# Substitutions at a nanobody interface with a Flavobacteriaceae monooxygenase

A surface that mixes charged side chains, nonpolar patches and exposed backbone sets a binder a difficult chemical problem: it must cover the nonpolar groups while replacing the hydrogen bonds that polar groups otherwise make with water. The site considered here, on an antibiotic biosynthesis monooxygenase from Flavobacteriaceae, presents such a mixture across a helix, a strand and nearby loops. The binder is a nanobody of 113 residues.

Target sequence: MGLSNCETNKENELLDRISKLENEGQLVVQIAELVIDPNKLEAYTVLLQEGIKASVEIEPGVLSLYAMADKEQPNKITVVEIYAGMAAYESHITSPHFLKYKNGTLAMVESLVLTRTIPIIFAAKSN

Starting nanobody: DVQLQASGGGSVQAGGSLRLSCVASQNPDDFDQIGWYRQVPGSQRERVALITKVGIEYAGSVEGRFTISRDNAKNSIYLQMNNLKPEDSAVYYCRAISYNTYWGQGTQVTVSS

Computed backbone of the complex, before any changes:
């Protein structure tokens, strides 16, 4: 039961950490809405995937990054971002892996809107 | 709160030149993108020229004829338009992207044959 206990503890720890940070008013929750040049969408998606994977793996303050494309217009992309606090967010946007993504995609973006939000709930199936 | 104010439009004969100016409320280098778009009535706005941290891009239809530049001391970018053609007639817009997307008011360019 050692491995199962470790995985269960990680899920409980993340959910507990999110709830605690939200109660203390520290959680940073942001929605990015992007329109990407459709001729560059494949290249953009590779850079986005690499940036997100590195961010979640390397930065303990990057709690969640979910990216999704509109099914009918796949160049319309939404990213839901959860950070442990403003210090974590500011560290993230200056990190080498974020800057590789940002600088590599600068000319591919046709529109960007960032919205800071107040979360209502975060839930995930534990098993 | 970003403000962009474009100017310099007007009427010119084909083969002539115009220079558009856009004054931003902050240093042009602080944007992810800053540049020029244009729109003919009934059409979508199209990118004309763009400055990013990694370089300058031009639409194929204007390359070699138009030059985008910046003067950071004046918080300004420019579009020098040479060898103008009637198909360059449009409303020209200054646009920037940073935290959000920002548009200036348009300036009309009319090129007569």
């Amino acid at each position: 039961m050692g491995l199962s206990n470790c995985e269960t503890n990680k899920e409980n720890e993340l959910l507990d950490r999110i709830s605690k940070l939200e109660n203390e008013g520290q959680l940073v929750v942001q929605i990015a809405e992007l329109v990407i040049d459709p001729n560059k969408l494949e290249a953009y998606t590779v850079l986005l995937q690499e940036g997100i994977k590195a961010s979640v793996e390397i930065e303990p303050g990057v709690l969640s990054l979910y990216a999704m494309a509109d099914k009918e217009q796949p160049n319309k992309i939404t990213v839901v971002e959860i950070y442990a606090g403003m210090a974590a967010y500011e560290s993230h946007i200056t990190s080498p892996h974020f800057l590789k993504y940002k600088n590599g995609t600068l000319a591919m973006v046709e529109s960007l809107v960032l919205t800071r939000t107040i979360p209502i709930i975060f839930a995930a199936k534990s098993n | 709160d970003v403000q962009l104010q474009a100017s310099g439009g007007g009427s010119v004969q084909a083969g002539g030149s115009l220079r558009l100016s856009c004054v931003a409320s902050q240093n042009p280098d602080d944007f992810d993108q800053i540049g020029w778009y244009r729109q003919v009535p009934g059409s979508q706005r199209e990118r004309v020229a763009l400055i990013t941290k990694v370089g300058i891009e031009y639409a194929g239809s204007v390359e070699g004829r138009f030059t985008i530049s910046r003067d950071n001391a004046k918080n300004s970018i420019y579009l020098q338009m040479n060898n103008l053609k009637p198909e360059d007639s449009a409303v020209y817009y200054c646009r920037a992207i940073s935290y959000n997307t920002y548009w200036g008011q348009g300036t009309q360019v009319t090129v007569s044959s």

Residues are numbered sequentially along each chain, without an antibody numbering scheme. The binder's CDR1 and CDR2 face the target helix bearing K102, L106 and A107, while CDR3 follows the target strand from E110 to L114. All structures and outcomes are computed predictions, and none has been measured in an assay. Each design adds binder substitutions to the best design so far and is compared with it.

## 1. Q33Y/V54S/N100V

Q33Y/V54S/N100V seems to diminish predicted affinity greatly. Before substitution, Q33 in CDR1 hydrogen-bonds to the backbone of target L106 and V109, N100 in CDR3 does so to target L114, and V54 in CDR2 grazes target N103. Tyrosine may be too bulky at 33, and valine has no polar side chain to offer, but the variant yields no reliable complex in which to check either idea.

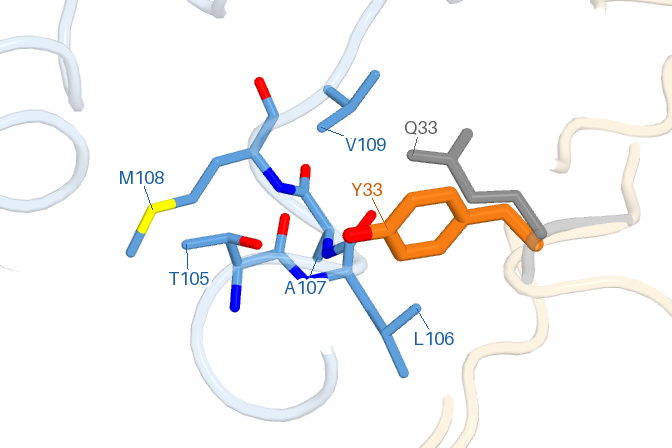
Q33Y overlaid on the earlier pose near target L106 and V109, with the old side chain gray, the new one orange and target residues blue. These views use one predicted model apiece and draw its polar contacts as dashes; the text goes by what most predictions agree on, which may be fewer bonds.

## 2. Y99R/N100S

In silico, Y99R/N100S should raise affinity for the target substantially. Y99 in CDR3 rests against target L114. Arginine keeps that packing and adds a hydrogen bond to target Q30 and backbone pairing with L114, despite approaching the positive target R116. S100 gives up the asparagine's hydrogen bond and only brushes target L112 and V113. Elsewhere, binder T101 gains packing on target S111, and binder R47 no longer lies close to the like-charged target K40. CDR3 plausibly sits better along the strand, and both substitutions are carried forward.

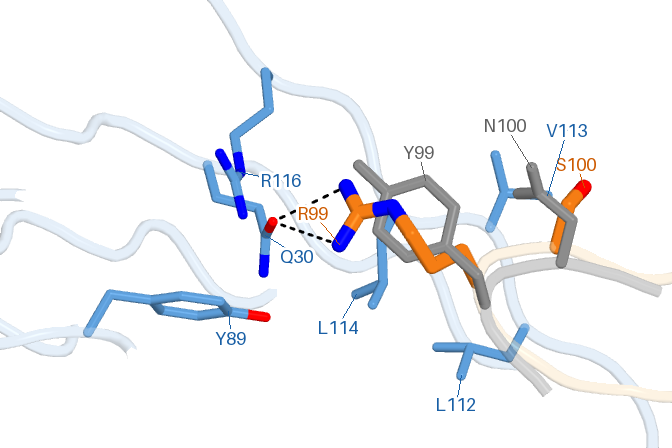
Y99R/N100S beside target Q30, L112, V113, L114 and R116.

## 3. K53R/V54T

K53R/V54T leaves predicted affinity about as it is. Both original CDR2 residues now lie against target N103 and L106. R53 adds a hydrogen bond to N103 and stays on L106, whereas T54 retains only N103. The gain and loss may offset each other, and the pair is not kept.

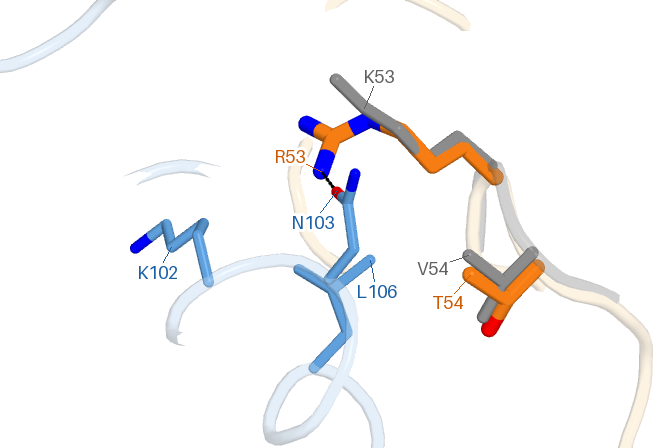
K53R/V54T near target K102, N103 and L106.

## 4. L50H/K53R/I97F

Carrying L50H/K53R/I97F, the binder is predicted to be severely impaired in binding, and it cannot be placed with confidence. L50 in CDR2 had covered target A107, and I97 in CDR3 had covered target S111 and L112. Since Design 3 accommodates R53, suspicion falls on the rings introduced at these two aliphatic positions.

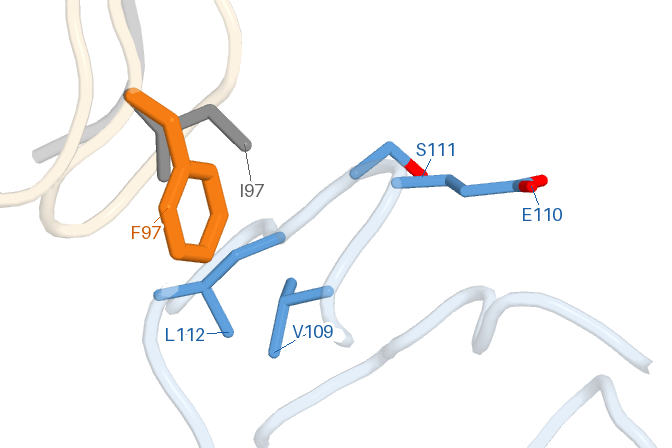
I97F superimposed on the earlier pose, beside target V109 to L112.

## 5. K53R/S98E

K53R/S98E appears strongly detrimental to modelled binding. R53 makes the same contacts as in Design 3, and residue 98 in CDR3 merely skims target L112 as either serine or glutamate. The contacts do not explain the loss, although the added negative charge is a possible cause.

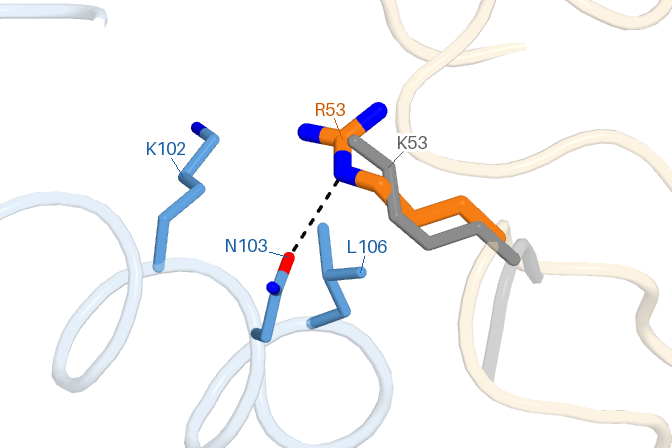
K53R next to target K102, N103 and L106.

## 6. L50H/R99E/S100N

When L50H/R99E/S100N is introduced, the predicted complex is much weaker, with no dependable pose. Glutamate might be expected to suit nearby target R116, but it cannot donate a hydrogen bond to target Q30 as arginine can. L50H again replaces the leucine on target A107, and residue 100 reverts to asparagine, so the cause is ambiguous.

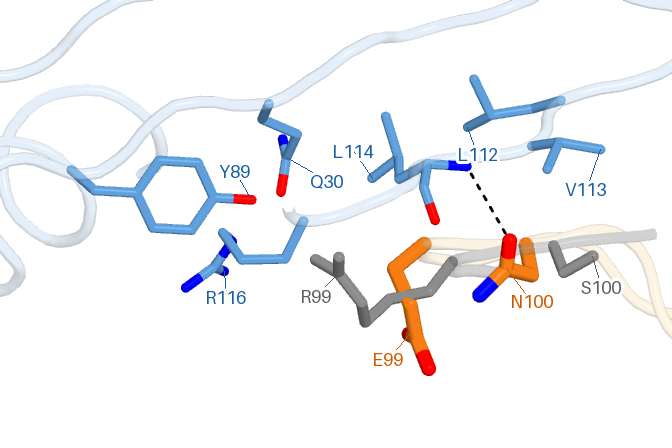
R99E/S100N near target Q30, L112, L114 and R116.

## 7. K53R/R95K/S98K

K53R/R95K/S98K seems to enhance predicted affinity. R53 again bonds to target N103, K95 in CDR3 preserves the arginine's hydrogen bond to the backbone of target E110, and K98 remains at the fringe of target L112. Positive charge near the acidic E110 may help, which would also fit Design 5, but no substitution is tested alone. All three are retained.

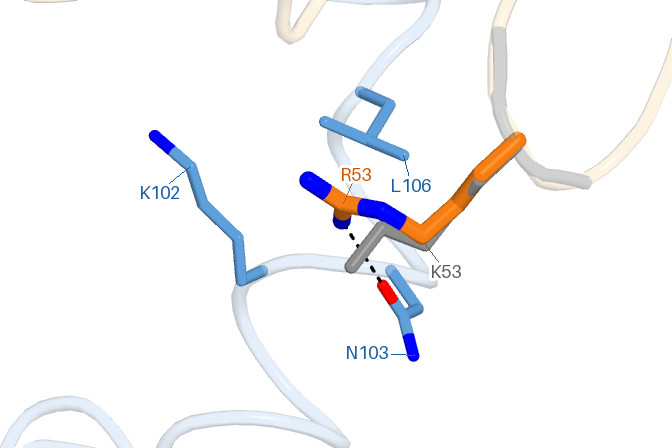
K53R with target K102, N103 and L106.

## 8. V54I/E57I

In silico, V54I/E57I should lower affinity sharply. Isoleucine at 57 in CDR2 cannot form the glutamate's salt bridge with target K40, and at 54 it adds bulk against target N103 and L106. Either could contribute, and no trustworthy pose emerges to distinguish them.

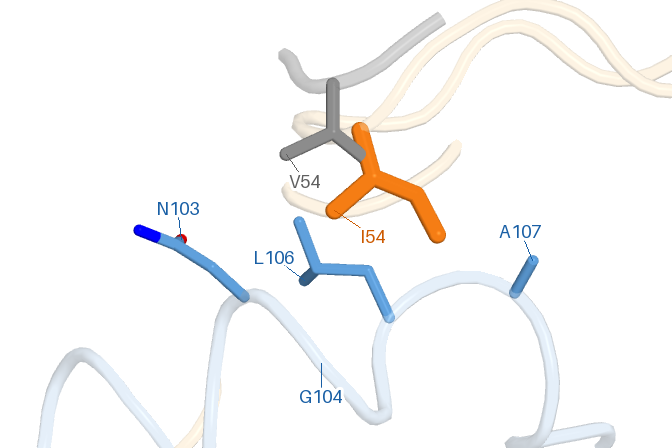
V54I placed on the earlier pose, near target N103 and L106.

## 9. D32M/T101F

D32M/T101F greatly weakens predicted affinity and leaves the binder's position unresolved. D32 in CDR1 had formed a salt bridge with target K102 and packed on target L106, while T101 had bonded to the backbone of target L112 through both main chain and side chain. The nonpolar replacements remove a charge and a hydroxyl that each had a partner.

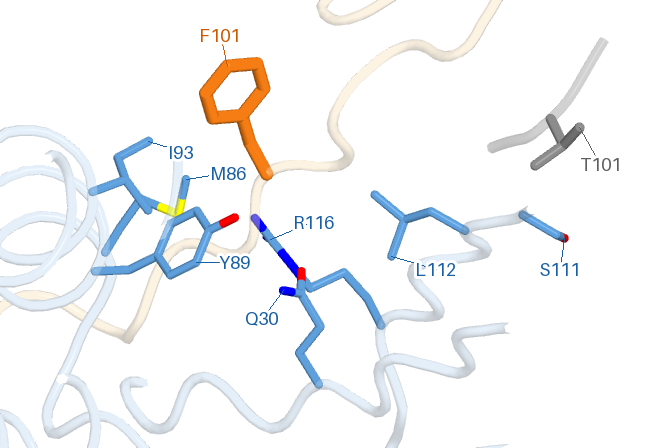
T101F overlaid on the earlier pose, among target Q30, Y89, S111 and L112.

## 10. L50F/E57L

With L50F/E57L, the binder is expected to be far poorer in binding, and its modelled placement is unreliable. Phenylalanine may crowd target A107, while leucine forfeits the charge pairing with target K40. Greater hydrophobicity in CDR2 again brings no predicted benefit.

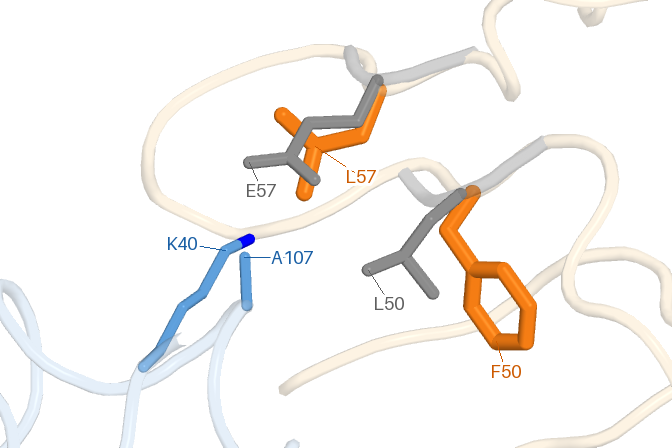
L50F/E57L laid onto the earlier pose, with target K40 and A107.

## 11. D32P/V54S/S100K

D32P/V54S/S100K appears highly detrimental to predicted binding and gives no credible pose. Proline removes the carboxylate facing target K102 and restricts the CDR1 backbone. Serine offers less surface to the target helix than valine, and lysine puts a long, charged chain beside target L112 and V113. Their effects cannot be separated.

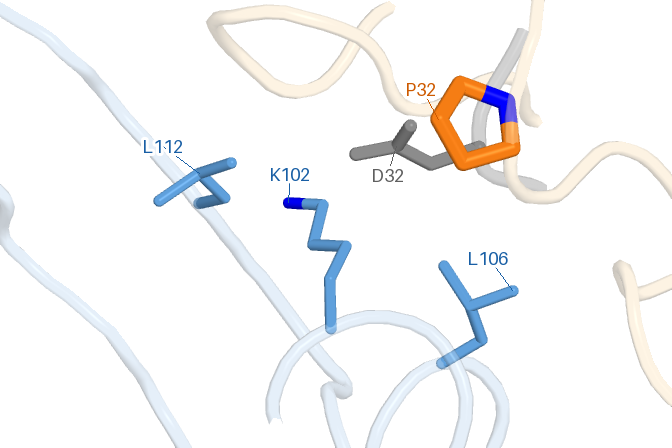
D32P superimposed on the earlier pose, near target K102, L106 and L112.

## 12. R53V/R99N

Once R53V/R99N is introduced, the computed complex is far weaker and its geometry uncertain. The arginines had hydrogen-bonded to target N103 and Q30 while lying against target L106 and L114, respectively. Valine and asparagine are probably too short to combine polar reach with nonpolar packing in this way.

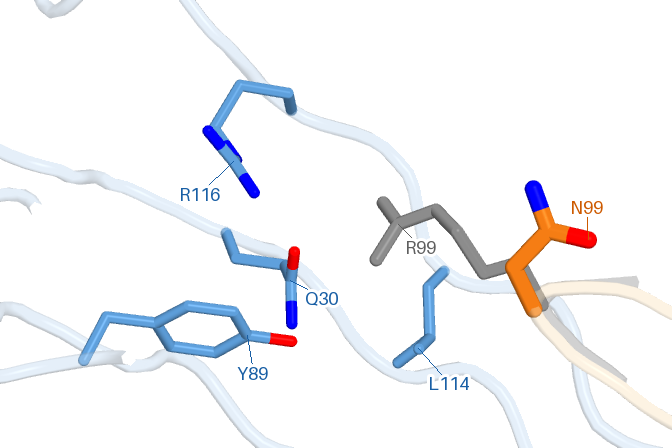
R99N near target Q30, Y89, L114 and R116.

## 13. D32V/I97V

D32V/I97V seems to reduce predicted affinity severely, and no convincing complex forms in the model. Valine at 32 cannot pair with the charge of target K102, and at 97 it removes a carbon from the side chain covering target S111 and L112. Either loss may matter.

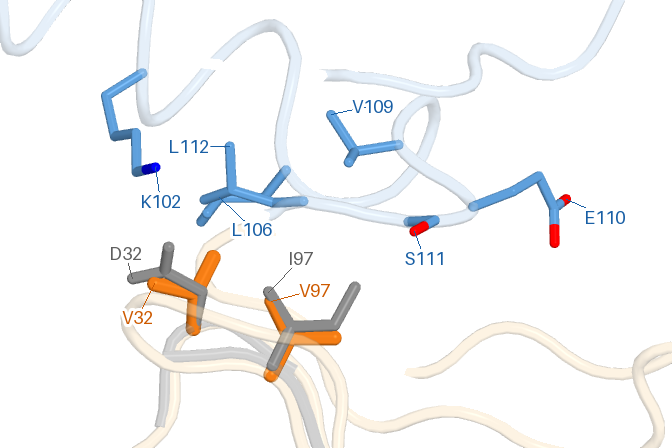
D32V/I97V placed on the earlier pose, with target K102, L106 and V109 to L112.

## 14. Q33S/V54T

In silico, Q33S/V54T should raise affinity for the target. S33 gives up the glutamine's hydrogen bonds to the backbone of target L106 and V109 and makes no persistent contact, while T54 keeps target N103 but releases L106. Binder R47 also loses a backbone hydrogen bond to V109, yet binder I97 gains packing on that residue. A smaller residue at 33 may make room for this packing, an inference consistent with the tyrosine of Design 1. Both substitutions are carried forward.

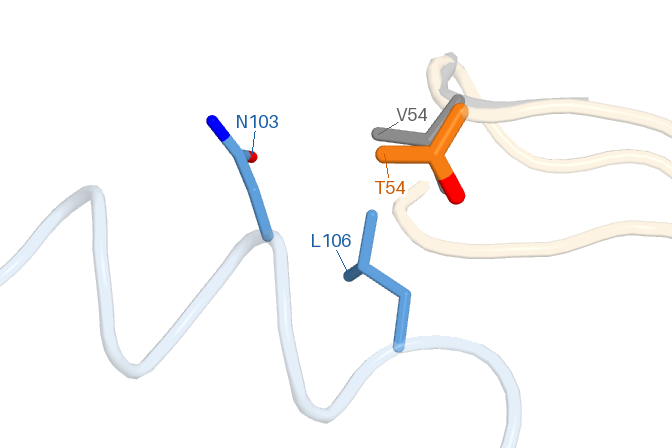
V54T beside target N103 and L106.

## 15. T52S/R53T

T52S/R53T markedly weakens modelled affinity, leaving no well-defined pose. Both original CDR2 residues lie against target L106, and R53 also bonds to target N103. Shortening them together probably uncovers the leucine and puts the asparagine out of reach.

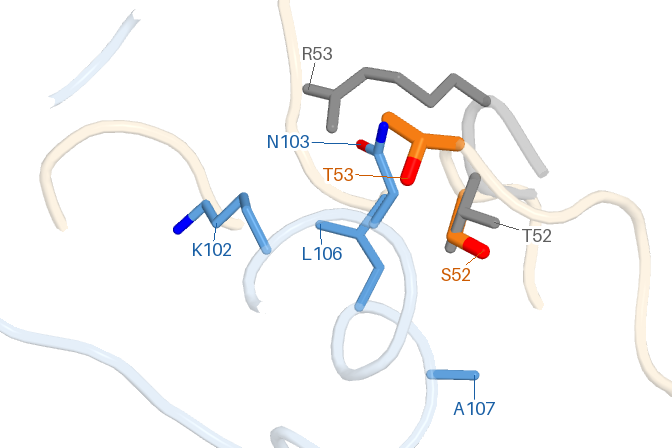
T52S/R53T overlaid on the earlier pose, along target K102, N103, L106 and A107.

## 16. L50K/T54L/S100L

Carrying L50K/T54L/S100L, the binder is predicted to be greatly impaired in binding and is not reliably positioned. Lysine brings charge to the nonpolar contact with target A107. The leucines add bulk beside target N103 and at the margin of the target strand, where smaller residues may fit more easily.

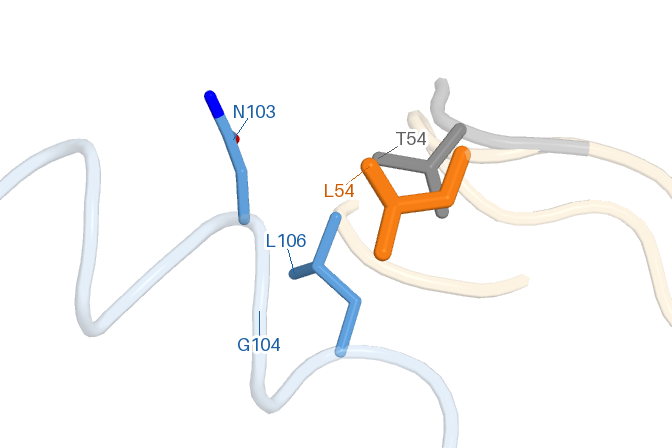
T54L laid onto the earlier pose, near target N103, G104 and L106.

## 17. R53K/E57D/R99S

R53K/E57D/R99S appears detrimental to predicted binding. K53 loses the hydrogen bond to target N103 and scarcely reaches L106, and D57 no longer forms a salt bridge with target K40. S99 keeps only the backbone pairing with target L114, and binder T101 loses its packing on target S111. Because the charges at 53 and 57 are conserved, the lost contacts suggest that reach and shape matter too.

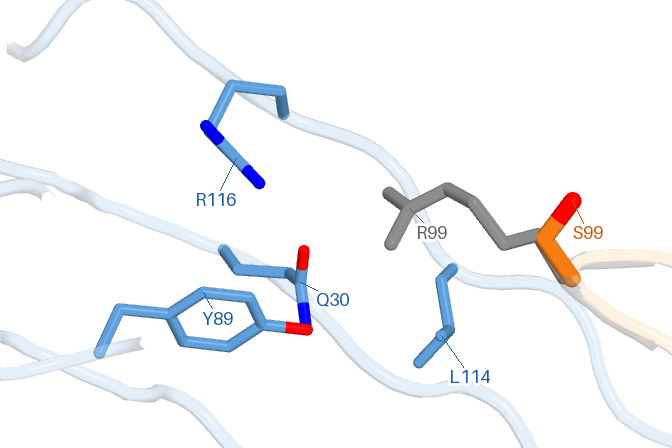
R99S near target Q30, Y89, L114 and R116.

## 18. I97V/R99M

When I97V/R99M is introduced, the complex is predicted to be much weaker. Where I97 packs on target V109, S111 and L112, valine only brushes E110 and L112. M99 preserves the packing and backbone pairing with target L114 but lacks the hydrogen bond to target Q30. Removing the positive charge near target R116 apparently does not compensate for these losses.

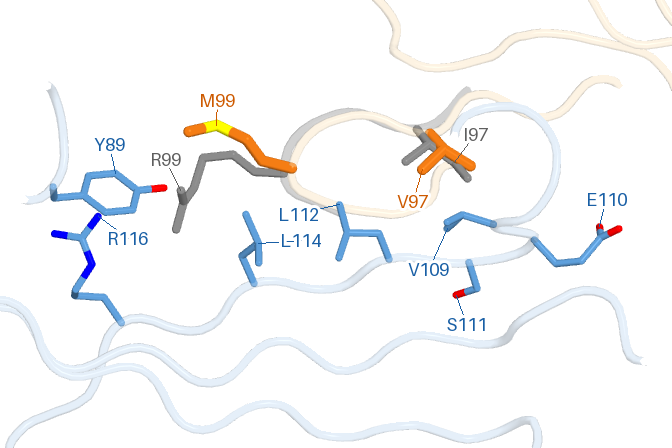
I97V/R99M with target V109 to L112, L114 and R116.

## What the predictions favor

Design 14 is the best overall. It carries Q33S/K53R/V54T/R95K/S98K/Y99R/N100S and is predicted, with a confidently modelled interface, to bind far better than the starting nanobody.

Final nanobody: DVQLQASGGGSVQAGGSLRLSCVASQNPDDFDSIGWYRQVPGSQRERVALITRTGIEYAGSVEGRFTISRDNAKNSIYLQMNNLKPEDSAVYYCKAIKRSTYWGQGTQVTVSS

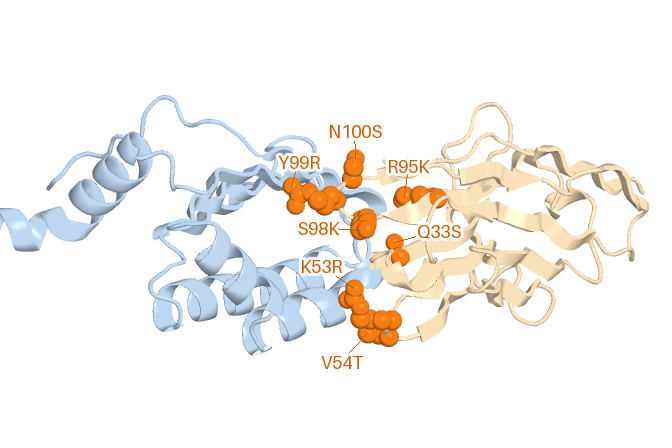
The final complex, with the target pale blue, the binder pale orange and side chains that differ from the start shown as orange spheres.

Because substitutions are always tested in groups, preferences at single positions remain inferences. Along the target strand, the predictions favor a CDR3 that pairs with the backbone and covers it closely: isoleucine at 97 over V109, S111 and L112, threonine at 101 bonding to L112, and arginine at 99 lying on L114 while reaching Q30. Target E110 takes salt bridges from binder K95 and R47 and a hydrogen bond from binder Y37, although R47 again lies near the like-charged target K40.

On the target helix, they favor leucine at 50 over A107, threonine at 52 over L106, arginine at 53 bonding to N103, and valine or threonine at 54. The target's lysines call for acidic partners, binder D32 for K102 and binder E57 for K40. Small serines suit binder positions 33 and 100, and lysine accompanies a better outcome than glutamate at 98.

The predictions disfavor exchanging either acidic partner for a nonpolar residue, placing rings at 33, 50, 97 or 101, and shortening the side chains at 53, 57, 97 or 99.